Side-chain replacements in a nanobody modelled against a bAvd-like protein

A helical surface that mixes exposed hydrophobic side chains with acids and amides poses a chemical problem: a binder must cover the nonpolar parts without leaving buried polar groups unpaired. The bAvd-like domain-containing protein from Halomonadaceae presented such a site to a 120-residue nanobody (VHH). All structures and outcomes below were computed, and real binding may differ. Residues are numbered sequentially along each chain, not by an antibody scheme.

Target sequence: MKEAPKRVQPLAIVERYDQAVAYLYPIIQNIPRRHGRYRDKLLDALFAVPGLIYTAAKSNQVSRIYHADAALAELRWLLRFAAAPAQKLITTHQHETASIHLAEVGKMVGAWINAKR

Starting nanobody: QVQLQESGGGLVQPGGSLRLSCAASGSDSIPYIMGWYRQDPGKGRELVALIIGWSIITYAGSVKGRFTISRDNAKNTVYLEMSSLKPEDTAVYYCNAGTISRGYRFLQFWGQGTQVTVSS

Backbone model:
């Protein structure tokens, strides 16, 4: 039996995202200093998402939820590039695990968008 | 500017216990992330324990069940209770804090480190 659509709770989305941060933060921190600009870009992208979710929640504007969704997509792109064979800044397994975390967050963000339409 | 003050390191026998503390000052808000890393000579910094947001705690597999991280938000202080210490826990332990600035820039801060030595 399929559960009714869940009431979207922005705090719940951030709490789920915190688990992605717990996985990714130490991995990104270990990227060598010679790739420091890319490491810093990843850190900025990783930590931008919670602020965008909170801003969307306070504004009650669906356009701000799309902005959070776009930031999530950018993070996923940066991680895919970091895992590419030419870069090898993170492993394929790390990228796959991170993708599972971020896909779950993405589903929650998508549900939030649908609830506001 | 956030400053991190570590304390509690020292020399202890295998099987012993230590409590590390890290007080954060110079911030009006609680950092989004606080935790502990350690570093052996010749290796990169290894995560030990991390508190993220309000309640997410993660541990390195090698310390699960032996170490406990906690945070006192009123004192802006994080603690690491270390028990059943082993020689391989010998390292410099660093406190790490991270926050998000206006404009979504990640800002992080590191303590100076405190030595933990476990030897018979």
């Amino acid at each position: 039996m399929k559960e009714a659509p869940k009431r979207v709770q922005p705090l719940a989305i951030v709490e789920r995202y915190d688990q992605a941060v717990a996985y990714l933060y130490p991995i990104i921190q270990n990227i060598p200093r010679r790739h420091g600009r890319y490491r810093d870009k990843l850190l900025d992208a990783l930590f931008a998402v919670p602020g965008l979710i909170y801003t969307a929640a306070k504004s009650n504007q669906v356009s701000r939820i799309y902005h959070a969704d776009a930031a999530l997509a950018e993070l996923r792109w940066l991680l895919r590039f970091a895992a590419a064979p030419a870069q090898k800044l993170i492993t394929t397994h790390q990228h796959e695990t991170a993708s599972i975390h971020l896909a779950e967050v993405g589903k929650m963000v998508g549900a939030w968008i649908n609830a506001k339409r | 500017q956030v400053q991190l003050q570590e304390s509690g390191g020292g020399l202890v026998q295998p099987g012993g216990s230590l409590r590390l503390s890290c007080a954060a000052s110079g911030s009006d808000s609680i950092p989004y992330i606080m935790g502990w890393y350690r570093q052996d000579p010749g290796k990169g910094r290894e995560l030990v324990a991390l508190i993220i947001g309000w309640s997410i705690i993660t541990y390195a597999g090698s310390v699960k069940g032996r170490f406990t991280i906690s945070r006192d938000n009123a004192k802006n202080t994080v603690y690491l209770e270390m028990s059943s210490l082993k020689p391989e826990d010998t390292a410099v332990y660093y406190c790490n804090a991270g926050t998000i600035s206006r404009g979504y820039r990640f800002l992080q801060f590191w303590g100076q480190g405190t030595q933990v030595t476990v030897s018979s």

In the starting model, binder Y32, I52 and I56 gathered around target D18, while binder I33, L50, I100 and F106 covered target Y25, F47 or both. Binder N96 and Q108 hydrogen-bonded to target Y25, and binder R105 paired with target D44. Each variant was made from, and compared with, the best design so far.

(1) R105Y, in CDR3, left predicted binding unchanged. The arginine had formed a salt bridge with target D44, whereas the neutral tyrosine only grazed that acid. The exchange was not kept, but it suggested that this ion pair contributed little overall.

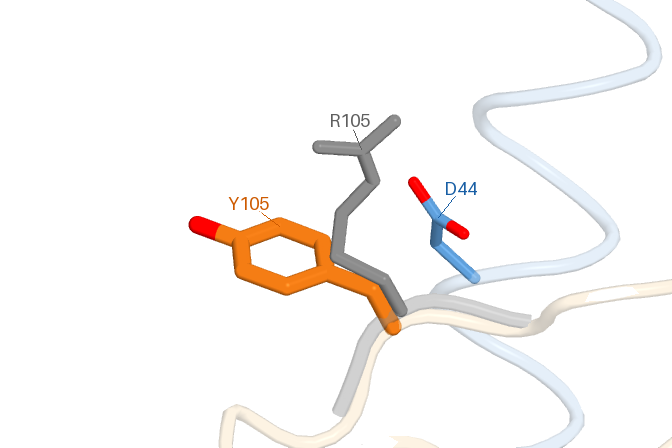
R105Y beside target D44, with the old side chain in gray, the new one in orange and target residues in blue. Only one of the repeated predictions is pictured each time, with dashes for its possible hydrogen bonds; the description keeps to bonds found in a majority of the models.

(2) With F106W, also in CDR3, predicted affinity stayed about level. Like phenylalanine, tryptophan lay against target Y25, L43 and F47 and hydrogen-bonded to D44 through the backbone, although binder Y32 lost its close contact with target D18. The patch apparently accepted a larger ring without rewarding it, and F106 was retained.

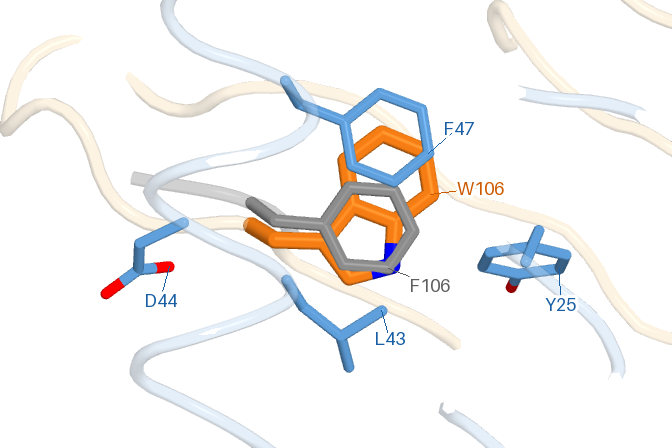
F106W with target Y25, L43, D44 and F47.

(3) The CDR3 replacement Q108L gave a poorer predicted binder and was discarded. Glutamine had hydrogen-bonded to target Y25 and Q29, which a leucine side chain cannot do. The variant could not be placed reliably on the target, so the loss of those bonds was only a likely explanation.

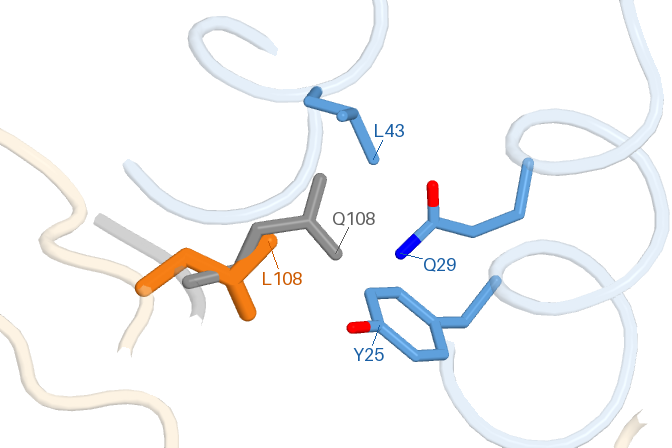
Q108L with target Y25, Q29 and L43.

(4) G53V, in CDR2, made little difference to the modelled interaction. Glycine had been at the fringe of target D18, and valine found no consistent partner. Binder L50 and I56 gained contacts with target A22 and Q19, respectively, but without evident benefit, and the glycine stayed.

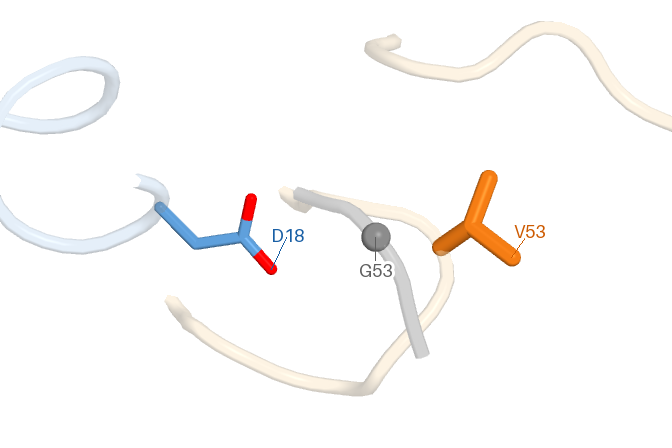
G53V near target D18.

(5) Predicted binding was reduced by F106I, which was dropped. Phenylalanine had spanned target Y25, L43 and F47; with isoleucine, no dependable bound arrangement emerged. Since tryptophan had been tolerated, this position probably needed a broad aromatic face, which a smaller, branched hydrocarbon could not supply.

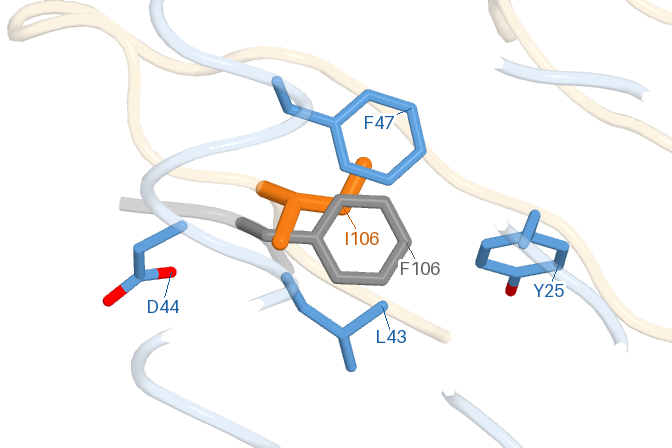
F106I with target Y25, L43, D44 and F47.

(6) The CDR3 pair Y104G/Q108D was expected to bind about as well as the starting design and was not adopted. Glycine gave up the tyrosine's contacts with target G51 and L52. Aspartate lost the hydrogen bond to target Y25, kept the one to Q29 and formed a salt bridge with R39. Binder Y37 and R45 reached target P26 and N30, respectively, while binder Y32 loosened from target D18. Gains and losses may have cancelled, but the result was consistent with a preference for polar groups at position 108.

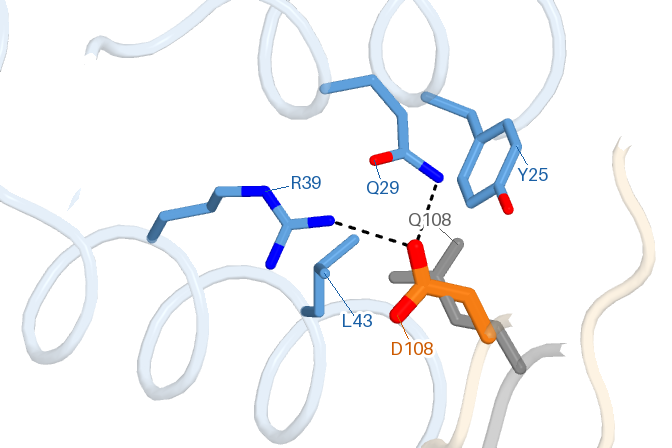
Q108D with target Y25, Q29, R39 and L43.

(7) I52R, in CDR2, lowered predicted affinity and was set aside. Isoleucine had rested against target D18, V21 and A22, and the arginine variant had no trustworthy placement. Despite the nearby acid, a long, charged side chain probably fitted badly against the small nonpolar groups of V21 and A22.

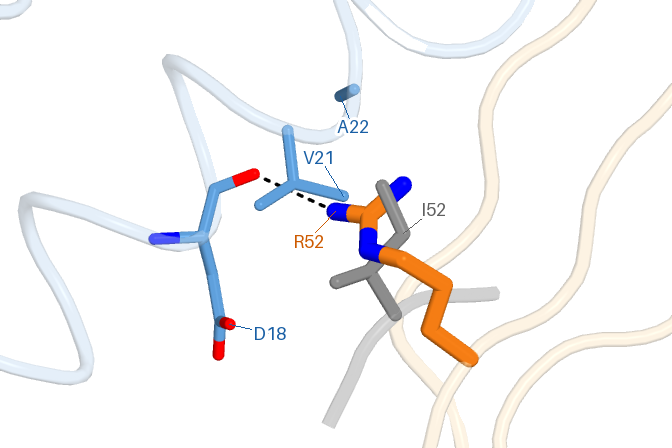
I52R with target D18, V21 and A22.

(8) I52V was expected to be a much stronger binder and became the best design so far. Valine, one carbon smaller, still met target D18, V21 and A22. Binder I33 now reached target V21 and binder I56 reached target Q19, while the salt bridge from binder R105 to target D44 disappeared. The smaller hydrophobic group may have let neighbouring residues settle closer to the helix.

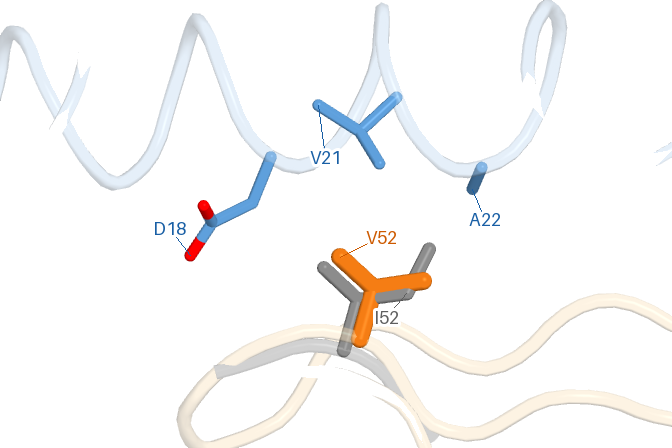
I52V with target D18, V21 and A22.

(9) With I56T/I100M/Y104K, spanning CDR2 and CDR3, predicted binding improved, and the set was carried forward. Threonine kept the contacts with target D18 and Q19, bringing a hydroxyl to these polar neighbours. Methionine stayed on target F47 but exchanged P50 for A48. Tyrosine had by then contacted target A48, G51 and L52 and hydrogen-bonded to T55, whereas lysine merely brushed D44. Binder R105 regained its salt bridge, and binder I33 left target V21. No single replacement could be credited.

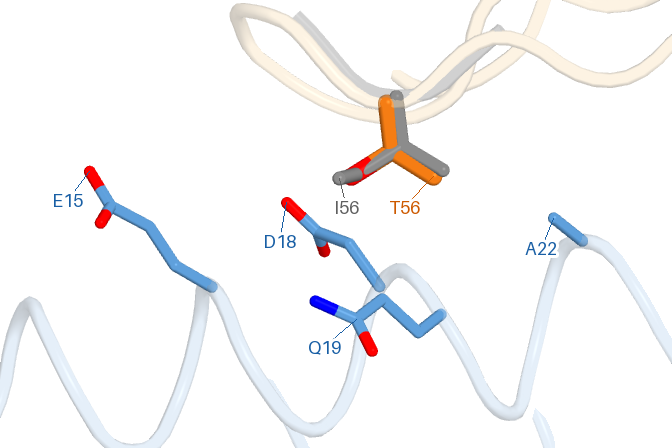
I56T with target E15, D18, Q19 and A22.

(10) Y32N, in CDR1, left predicted affinity essentially the same and was not kept. Tyrosine had hydrogen-bonded to target D18 and lain across D18, V21, F47 and P50. Asparagine retained only F47, and binder M100 lost target A48. The contacts did not explain why so much could be given up without cost.

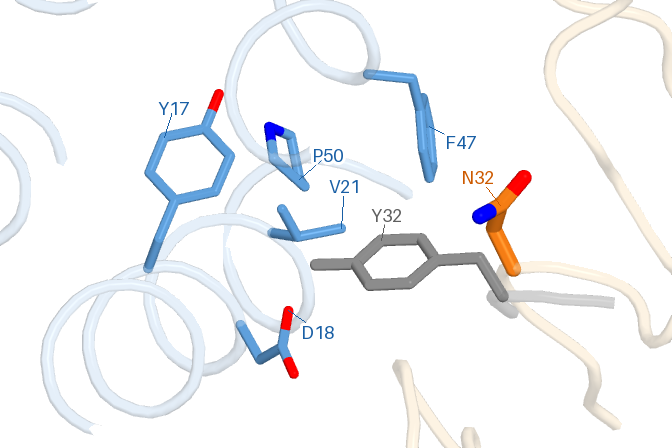
Y32N with target Y17, D18, V21, F47 and P50.

(11) The modelled interaction got weaker with T56Q/N96Q/R105K, so all were discarded. Q56 added target A22 to the threonine's contacts with D18 and Q19. Q96, in CDR3, preserved the hydrogen bond to target Y25 and pressed against that residue, and K105 maintained the salt bridge with target D44. These contacts revealed no cause for the decline, nor which replacement was responsible.

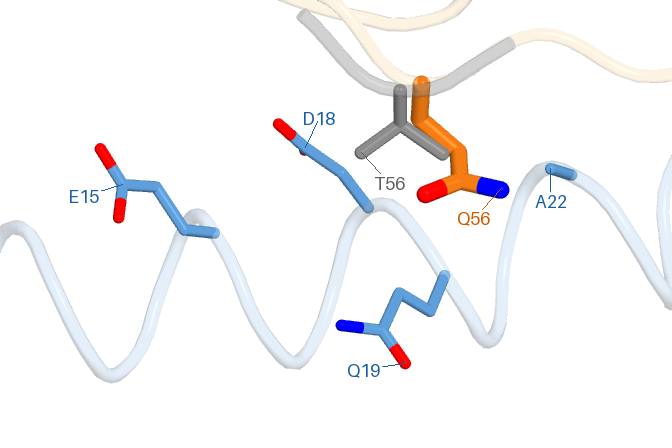
T56Q with target E15, D18, Q19 and A22.

(12) Y32F/I33V/W54Y, in CDR1 and CDR2, was neither a better nor a poorer predicted binder and was not adopted. Lacking the hydroxyl, F32 lost the hydrogen bond to target D18 and kept only F47 and P50. V33 covered target Y25 and F47 as isoleucine had, and position 54 remained marginal to target D18. Binder Y37 gained contact with target Q29, while binder M100 lost target A48.

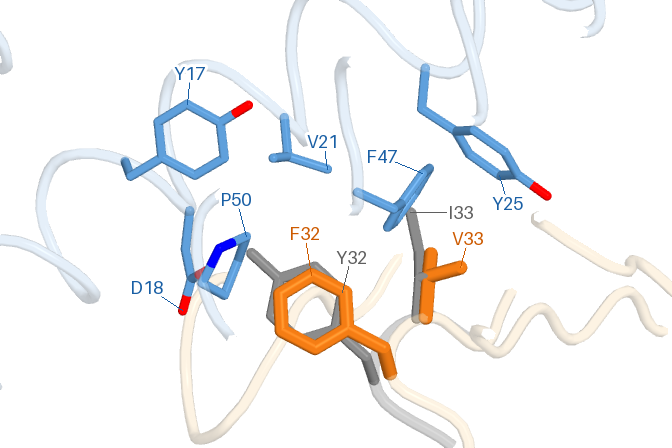
Y32F and I33V with target Y17, D18, V21, Y25, F47 and P50.

(13) I33V alone raised predicted affinity, giving a new best design so far. Valine preserved the contacts with target Y25 and F47, and framework residue Y37 of the binder again met target Q29. As at position 52, trimming a carbon may have allowed a closer fit. The comparison also suggested that Y32F, W54Y or both had masked this benefit in the preceding variant.

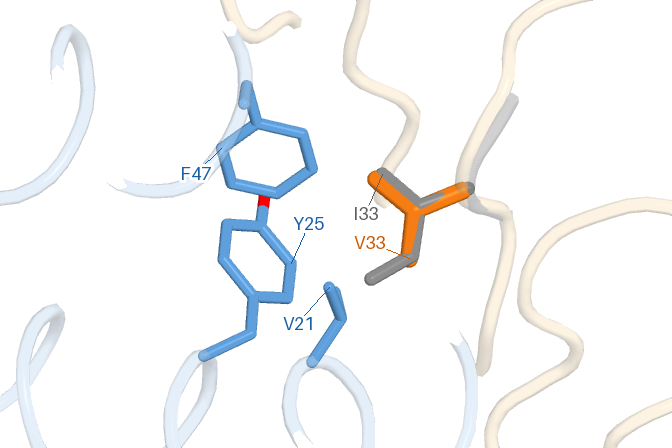
I33V with target V21, Y25 and F47.

(14) S55R/M100I gave a better predicted binder, and both replacements were kept. Serine, in CDR2, had had no regular partner, whereas arginine reached target E15 to form a salt bridge. The restored isoleucine contacted target F47 and A48, as methionine had, and binder N96 lay less closely against target Y25. The new ion pair was a plausible contributor, but its effect was not separated from that of M100I.

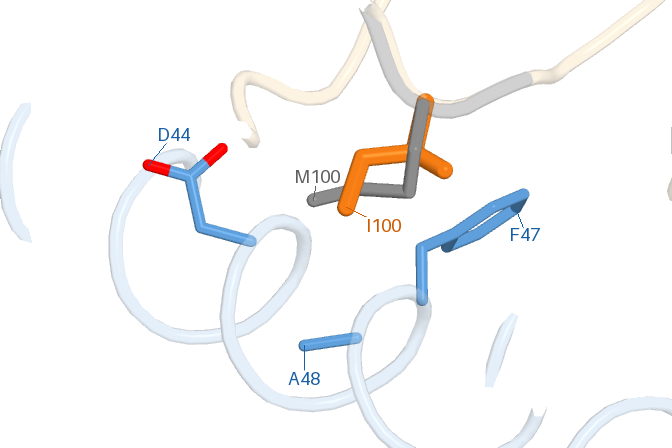
M100I with target D44, F47 and A48.

(15) Predicted binding was unchanged by R55Y, so arginine remained. Tyrosine only skimmed target E15, and the salt bridge was lost. A positive charge at position 55 therefore seemed dispensable, which cautioned against attributing the previous gain to that ion pair.

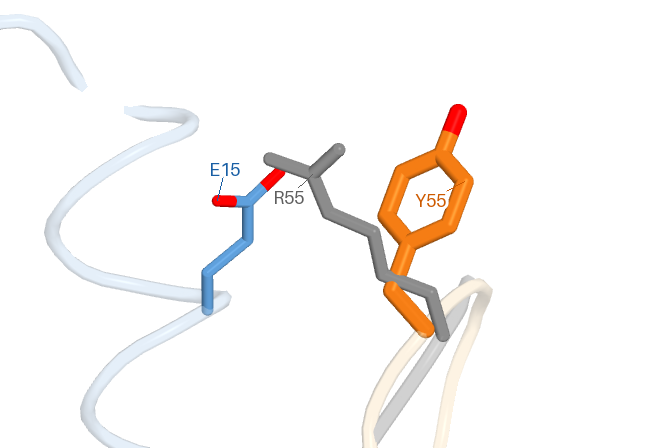
R55Y beside target E15.

(16) V33N/T56Y/K104Y was expected to be a far weaker binder and was rejected. Asparagine still faced target Y25 and F47, tyrosine 56 added target E15 to D18 and Q19, and tyrosine 104 traded a slight touch of target D44 for its earlier contacts with A48, G51, L52 and T55. Binder Y37 lost its hydrogen bond and contact with target Q29. Binder L50 reached target P26, and binder T58 exchanged nonpolar contact with target A22 for a hydrogen bond to its backbone. An amide against aromatic rings, or crowding at position 56, may have been costly, but neither was tested alone.

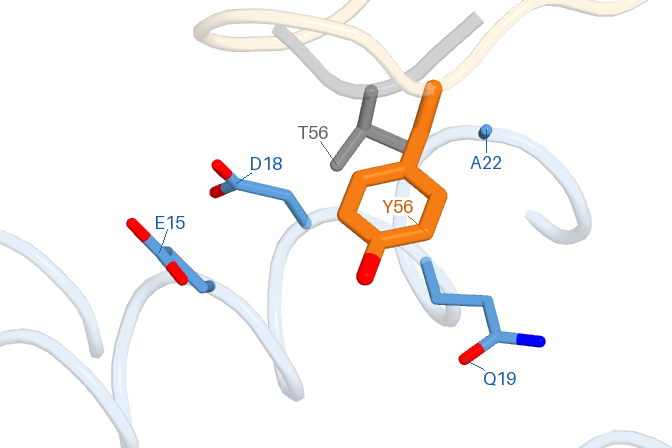
T56Y with target E15, D18, Q19 and A22.

The best design overall was variant 14, which differed from the start by I33V/I52V/S55R/I56T/Y104K. Its predicted binding was greatly improved, and its interface was modelled with confidence.

Final nanobody: QVQLQESGGGLVQPGGSLRLSCAASGSDSIPYVMGWYRQDPGKGRELVALIVGWRTITYAGSVKGRFTISRDNAKNTVYLEMSSLKPEDTAVYYCNAGTISRGKRFLQFWGQGTQVTVSS

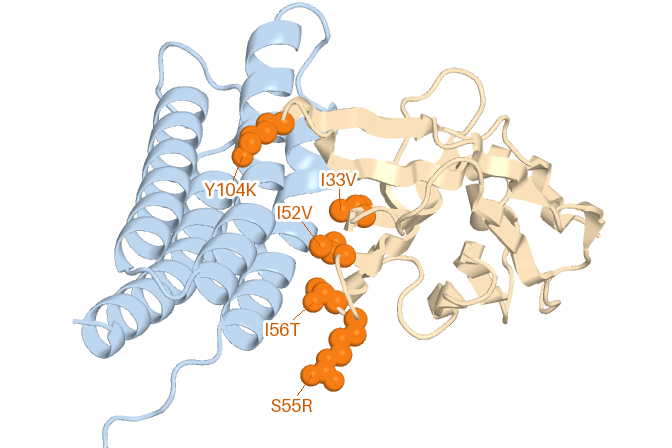
The final complex, with the target in pale blue, the binder in pale orange and side chains that differ from the start as orange spheres.

The predictions favored compact hydrophobic residues at the centre of this site: valine at binder position 52, against target D18, V21 and A22, and at position 33, against target Y25 and F47. They also favored an aromatic ring at position 106, over target Y25, L43 and F47, and a polar side chain at position 108, near target Y25 and Q29. Binder L47, L50 and I100 supplied further nonpolar cover, while Y37 and N96 hydrogen-bonded to target Q29 and Y25, respectively. Threonine at position 56 accompanied a gain, and larger residues there accompanied losses, though always alongside other replacements. Positions 32, 55 and 105 tolerated the loss of their bonds to target acids.

The models argued against arginine at position 52, isoleucine at 106, leucine at 108 and, less certainly, asparagine at 33. Overall, they favored a close fit over added bulk or additional contacts.